The starting design was a 76-residue minibinder against the flagellar protein FlbT from Pseudomonadota. It laid its second and third helices across a mostly helical face of the target, while its first helix touched only lightly. All structures and binding outcomes here were computed, not measured.

Target sequence: MPLRIELKPNERLIINGALIRNGDRRSVFMIENQCKFLRESEIIFEGDADTAAKRLCVTLQLIYLADNPAEADDLFVRQANQLMEAAPSMAPYILAIQDELSARQYHRAVKRGRDLVAYERSLQAHLETAQDGPRTQEEMPEKAREE

Starting binder sequence: MSLAAEDIELAERPGAEVRKGLEGLSEEEASRLIEQAKRLMRMAATSKDPVVKASSKNLNIELRRFMRAVEEKARQ

Computed backbone of the complex, before any changes:
Amino acid sequence: MPLRIELKPNERLIINGALIRNGDRRSVFMIENQCKFLRESEIIFEGDADTAAKRLCVTLQLIYLADNPAEADDLFVRQANQLMEAAPSMAPYILAIQDELSARQYHRAVKRGRDLVAYERSLQAHLETAQDGPRTQEEMPEKAREE
Amino acid sequence: MSLAAEDIELAERPGAEVRKGLEGLSEEEASRLIEQAKRLMRMAATSKDPVVKASSKNLNIELRRFMRAVEEKARQ
């Protein structure tokens, strides 16, 4: 299906394994055949994957964007196990991802990974409310480090 | 790598939150989740990667616990 892509100034896009960055102006173009793409807002960059669920999402992005890689199945299994050891309630989210992967719906698997991250955030928020109202020192302001 | 400091707190709630996540699950969804749980266990058991094979015991325990919960919900 043709797809209309509108990029903001300086917005990044991954398309068929290439990372591109838009110029200083808004751009619009059509993708006229099937391709593997992720918009910047859909990407979890590896340097930003600071939780186990986010690292699983990086693996799903690799599975979707690369033609290969057989090793990704083993990495997915390792990461699924780590998540279920820490929070068994993640199982339905992990299995929904596996369902998309088994059907070779890799872009849909990436989207299901975002549901897993949202669930992980909800678990973390409940733990902060129940365990510790005041901010701990492990949670450093991300904005203070982005210069 | 290690999880955030909240890992201990997650372990305190797994039963209640698993049951809540299963509410509203259709028979078709339950069947697909059980099928995928079995597939994931097979992927771990047949892997050539020694780390993955070592993970399979824990993965089997957690996935079988999950499948039992799904089957119990389906009977209600």

The middle of the interface was hydrophobic. Binder residues L33, A37, L63 and F66 gathered around the target's L95, while M43 and V52 covered the target's V77. Polar contacts lined the edges, including salt bridges from binder R32 to target D99 and from binder D49 to target R78. Each variant was built on the best design so far, the template, and compared with it.

## Variant 1: Q36T and L59I

Carrying Q36T and L59I, the binder was predicted to bind far more weakly than the template. Q36, on helix 2, had lain against the target's L95, Q98 and D99 and hydrogen-bonded to its S102. L59, on helix 3, had rested on the target's N81 and M84. The variant could not be placed reliably, so there were no new contacts to inspect. Both replacements branch at the beta carbon, which can be awkward in a helix, but neither could be blamed individually.

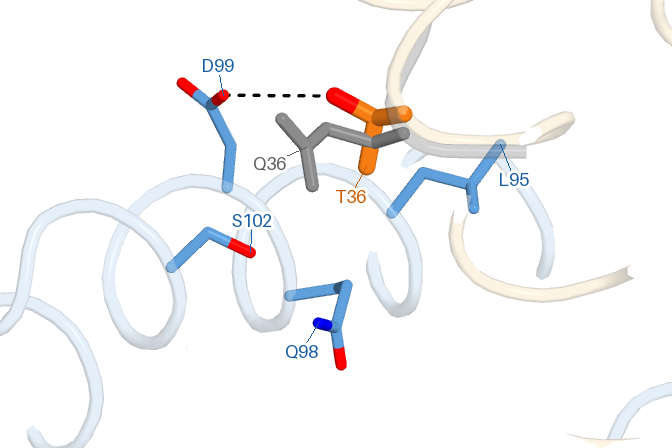
Q36T near target L95, Q98, D99 and S102, with the old side chain in gray, the new one in orange and target residues in blue. Here and below, any dashes link polar atoms that lie close in one sampled model; the text goes by what most predictions agree on, which may be fewer bonds.

## Variant 2: M43F and V51E

With M43F and V51E, predicted affinity increased, and this variant became the template. On helix 2, F43 kept methionine's contacts with the target's D73 and V77 and also reached its Q98. On helix 3, V51 had simply leaned on the target's R78, whereas E51 formed a salt bridge with it. A broader hydrophobic surface and a complementary charge were both plausible gains, though their shares could not be separated.

The binder also shifted. Its R39 replaced R32 as the partner of target D99, and its L40 gained contact with target L95 and Q98.

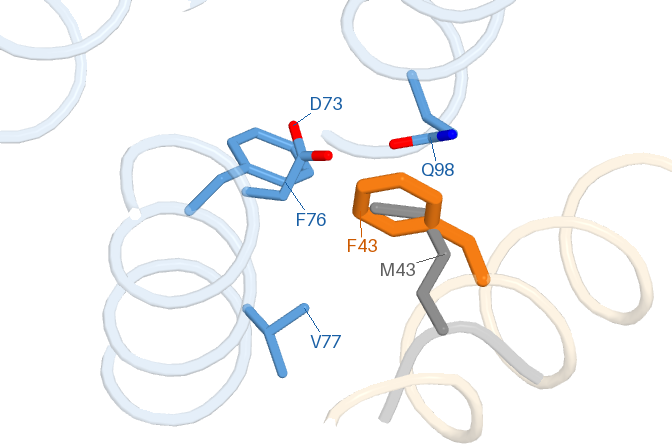
M43F with target D73, F76, V77 and Q98.

## Variant 3: M1T and L59I

In the M1T and L59I variant, the modelled bond with the target was much weaker than in the template, and no dependable pose emerged. M1 had made no lasting target contact, while L59 had nestled against the target's A80, N81 and M84, with a backbone hydrogen bond to N81. L59I had now appeared in two large losses, which cast suspicion on it, but both times it came with another mutation.

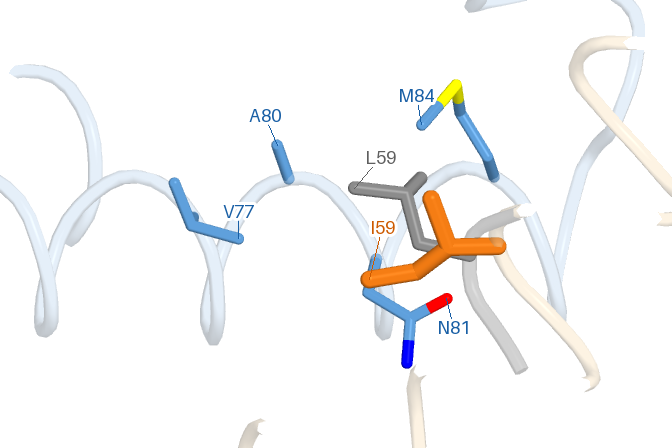
L59I with target V77, A80, N81 and M84.

## Variant 4: E62Q

Carrying E62Q, the binder was essentially unchanged in predicted binding, so the template stayed. Glutamate and glutamine both rested on the target's M84 from helix 3, suggesting that this contact did not need a charge. The pose moved and binder Q36 lost its hydrogen bond to target D99, at no apparent net cost.

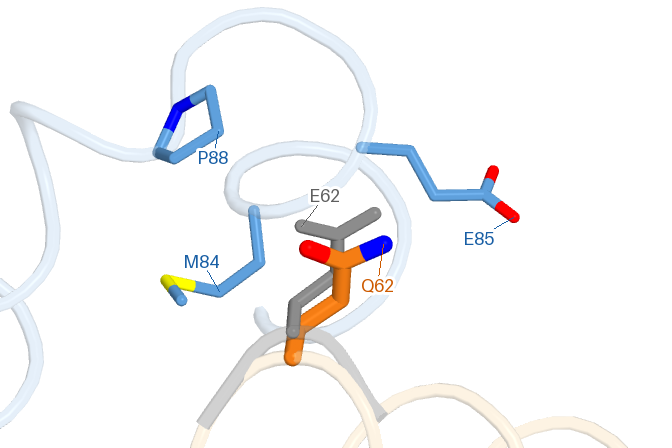
E62Q with target M84, E85 and P88.

## Variant 5: Q36K and L63F

With Q36K and L63F, computed affinity fell far below the template's. Q36 had touched the target's L95 and hydrogen-bonded to its D99, while L63 had only grazed the target's M84 and L95. Lysine might have paired with D99, and phenylalanine might have filled a gap, but the variant had no trustworthy pose in which to see either. Which mutation did the damage remained open.

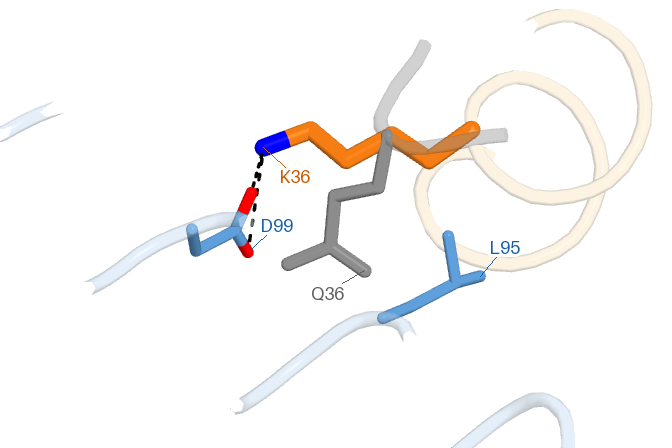
Q36K with target L95 and D99.

## Variant 6: S2Y

In the S2Y variant, the association with FlbT was predicted to be far weaker. Neither serine nor tyrosine held a stable target contact from this spot at the binder's N-terminus. The pose shifted and binder N58 lost its hydrogen bond and packing with target N81, but the contacts did not explain why so remote a mutation had that effect.

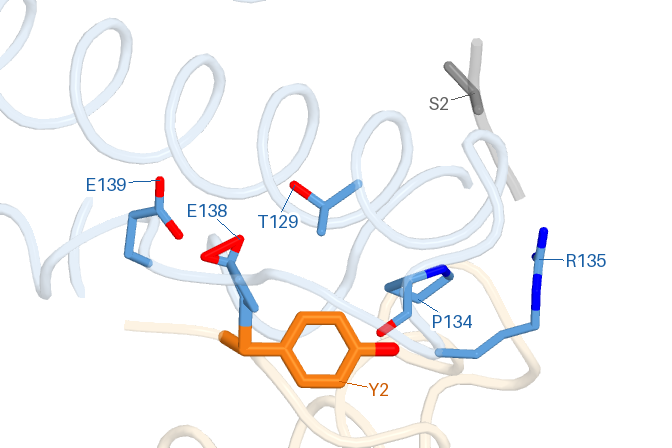
S2Y, with the old binder laid onto the new pose, and target T129, P134, R135, E138 and E139.

## Variant 7: G21V

Carrying G21V, the binder improved in predicted binding and became the new template. Glycine, with no side chain, had made no persistent contact from helix 1. Valine settled against the target's S89 and Y119 as the pose adjusted. The likely benefit was a small hydrophobic group covering surface that had gone unused, giving helix 1 a firmer hold.

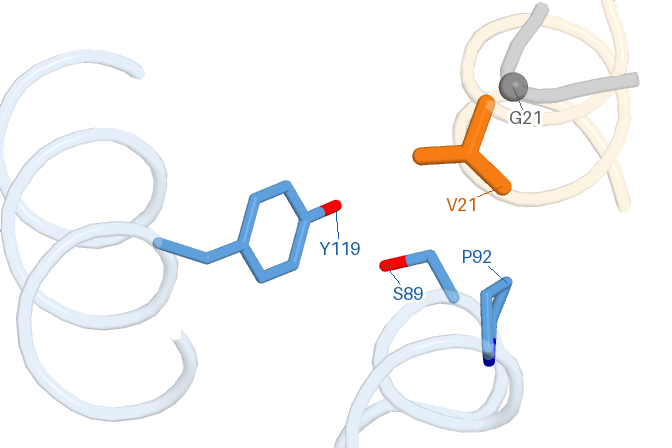
G21V with target S89, P92 and Y119.

## Variant 8: F43E

With F43E, predicted affinity dropped sharply. Phenylalanine had packed against the target's D73, V77 and Q98, but glutamate only brushed the last two. The binder moved, gaining a few contacts on helices 2 and 3 while its E17, V18 and V21 lost contacts on helix 1. A negative charge probably sat poorly between hydrophobic V77 and acidic D73, a site that had accommodated both methionine and phenylalanine.

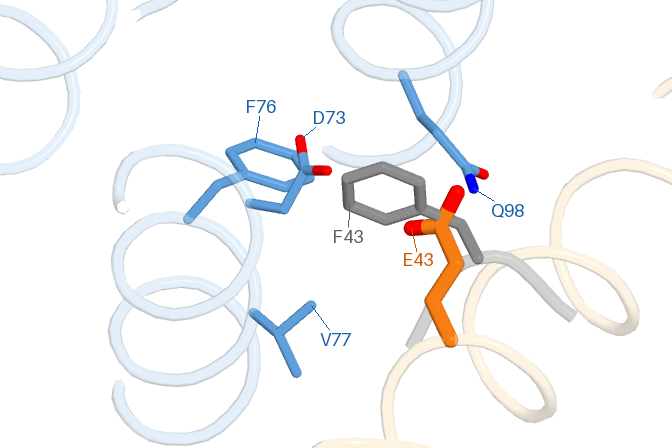
F43E with target D73, F76, V77 and Q98.

## Variant 9: L3S

In the L3S variant, the modelled interaction was about as strong as in the template, which was kept. Neither residue engaged the target consistently, so exchanging a hydrophobic side chain for a small polar one in this N-terminal stretch had little to disturb.

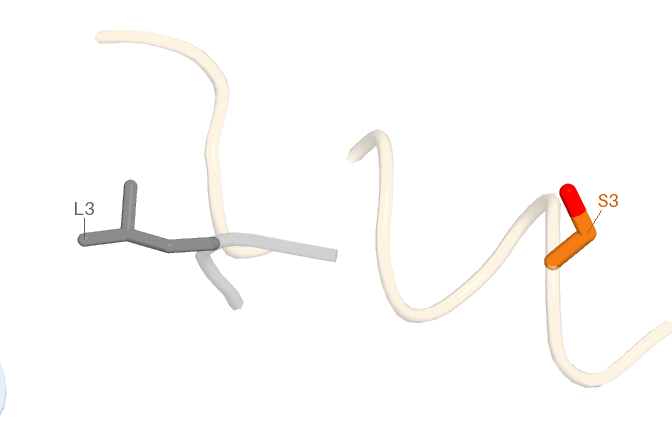
L3S, with the old binder laid onto the new pose and no target residue close enough to draw.

## Variant 10: V52T

Carrying V52T, the binder was expected to bind about as well as before, and the mutation was not kept. Threonine, similar in shape to valine, preserved the packing against the target's D74, V77 and R78 and added a hydrogen bond to R78. In the shifted pose, binder D49 gained a salt bridge to that arginine, while binder F43 lost touch with target Q98. The new polar contacts may only have offset the lost packing and the cost of burying a hydroxyl.

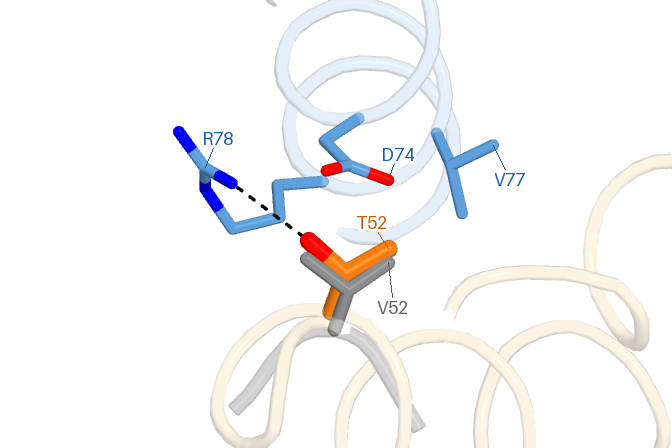
V52T with target D74, V77 and R78.

## Variant 11: Q36E

With Q36E, computed affinity decreased greatly. In this template, Q36 lay on the target's L95. Glutamate instead contacted the target's Q98 and D99 and hydrogen-bonded to its S102, bringing two negative charges close together. The binder shifted, and although its R32 regained a salt bridge to D99, its E17, V18 and V21 lost contacts with target L123, P88 and S89.

Repulsion from D99 may have contributed, but it could not account for the earlier threonine and lysine variants. A broader reading, tentative because those carried second mutations, was that glutamine's length and neutrality together suited this boundary between hydrophobic and acidic surface.

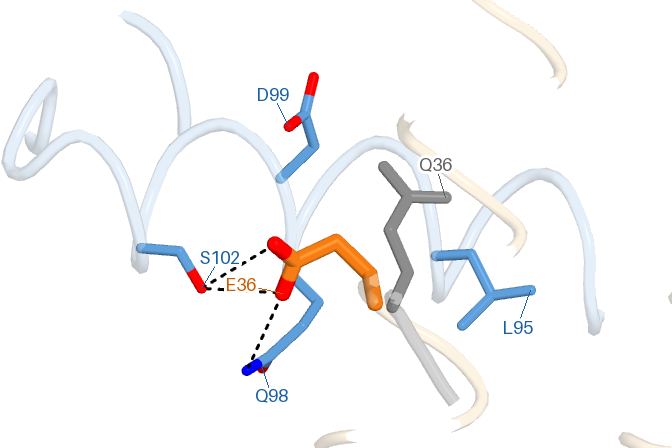
Q36E with target L95, Q98, D99 and S102.

## Variant 12: D7L and V21G

In the D7L and V21G variant, binding was predicted to be much weaker, with no reliable placement on the target. D7, in the loop before helix 1, had formed a salt bridge with the target's R55, which leucine could not do. V21G removed the side chain that rested on the target's S89 and Y119. Two attachments went at once, though the earlier template had held a pose with glycine at 21, suggesting that D7L added harm of its own.

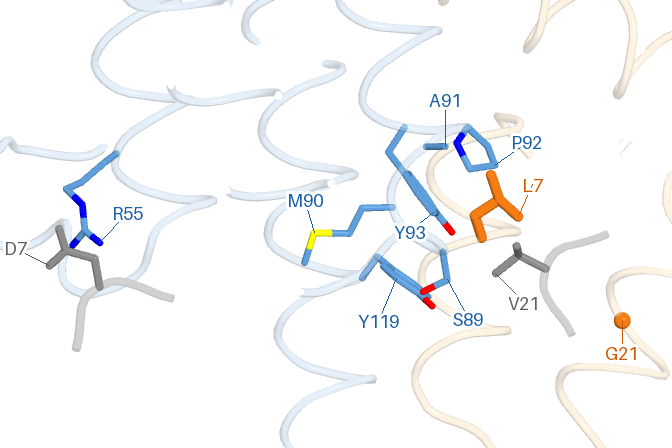
D7L and V21G, with the variant laid onto the earlier design's pose, and target R55, S89, P92 and Y119 among the residues drawn.

## Variant 13: E12A

Carrying E12A, the binder showed no real change in predicted binding, and the template stood. From the loop before helix 1, E12 had touched the target's A87 and P88 and hydrogen-bonded to its S89, including the backbone. Alanine kept none of this. Such peripheral hydrogen bonds may be worth little, since water can replace them.

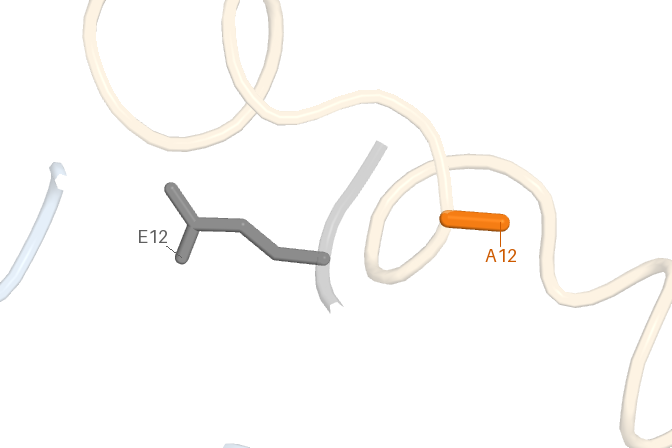
E12A, with the old binder laid onto the new pose and no target residue near enough to show.

## Variant 14: E17D

With E17D, modelled affinity roughly matched the template's, so E17 stayed. On helix 1, glutamate had reached the target's L123 and hydrogen-bonded to its H126, whereas the shorter aspartate only skimmed its S89. As the pose shifted, the backbone of binder G15 formed hydrogen bonds with S89, perhaps making up the difference.

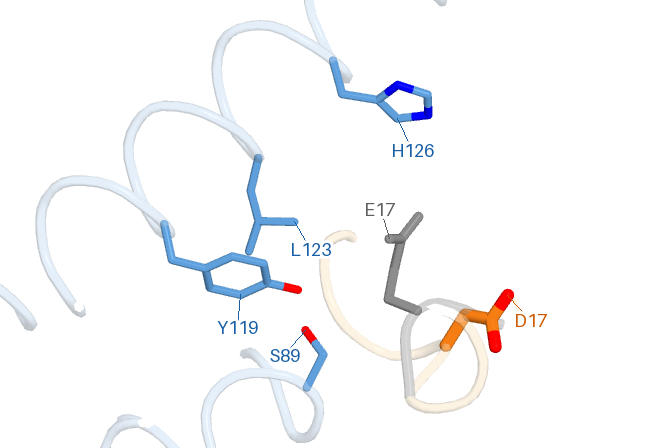
E17D with target S89, Y119, L123 and H126.

## Variant 15: E12Q and S47T

In the E12Q and S47T variant, the predicted bond was about as strong as in the template, and neither mutation was carried forward. Like alanine, Q12 gave up glutamate's contacts with the target's A87, P88 and S89. In the loop between helices 2 and 3, T47 kept serine's hydrogen bond to the target's D74, as suited another small side chain with a hydroxyl.

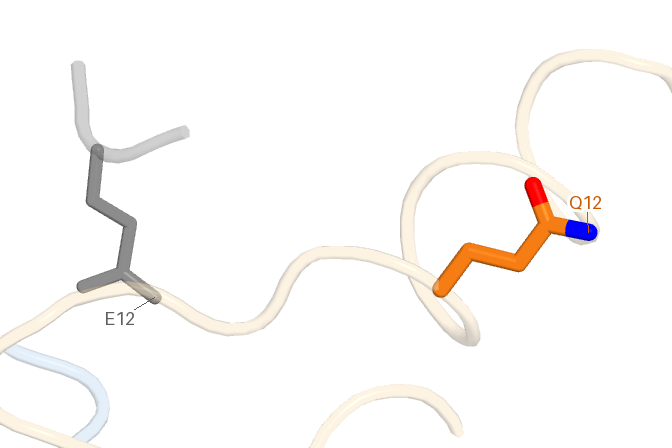
E12Q, with the old binder laid onto the new pose and no target residue within drawing range.

## Variant 16: E17Y and L59M

Carrying E17Y and L59M, the binder was severely impaired in predicted binding and had no convincing pose. The mutations put a bulky ring where E17 had met the target's L123 and H126, and a more flexible chain where L59 had fitted against its A80, N81 and M84. This was the third large loss involving position 59, consistent with a preference for leucine's shape, though again the partner mutation could have been responsible.

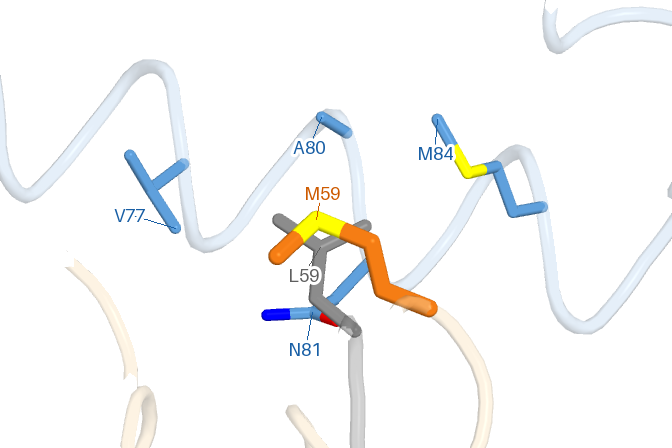
L59M with target V77, A80, N81 and M84.

## What FlbT wants from a binder

The best design overall was variant 7, carrying M43F, V51E and G21V. It had a confidently modelled interface and was predicted to bind far better than the starting design.

Final binder sequence: MSLAAEDIELAERPGAEVRKVLEGLSEEEASRLIEQAKRLMRFAATSKDPEVKASSKNLNIELRRFMRAVEEKARQ

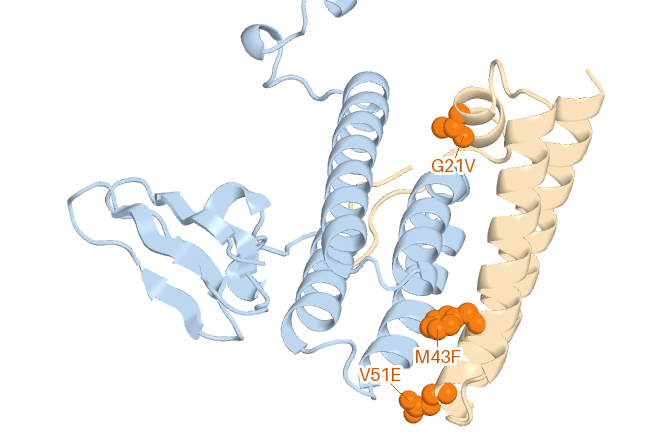
The final complex, with the target in pale blue, the binder in pale orange and the side chains that differ from the start as orange spheres.

The predictions favored hydrophobic cover over three parts of the target. Binder F43 and V52 covered target V77, with a large nonpolar side chain suiting 43 and either valine or threonine fitting 52. Binder A37, L40 and F66 surrounded target L95. Binder V21 added a foothold at target S89 and Y119, the one gain traced to a single mutation. Between the first two patches, leucine remained the safest choice at binder position 59, against target A80, N81 and M84.

Around the rim, the models favored keeping neutral glutamine at binder position 36 and, less certainly, D7 opposite target R55. Binder R39 paired with target D99, and a hydroxyl at 47 served target D74. E51 arrived with an improvement, but its salt bridge to target R78 did not persist in the final model. Binder positions 3, 12 and 62 tolerated the changes tried, as did 17 when shortened to aspartate.

The predictions argued most clearly against acidic side chains at binder positions 36 and 43, near target D99 and D73, and against tyrosine at position 2, for reasons the contacts left unexplained. Extra hydrogen bonds alone brought no predicted gain, and the favored design kept all three helices seated on the target.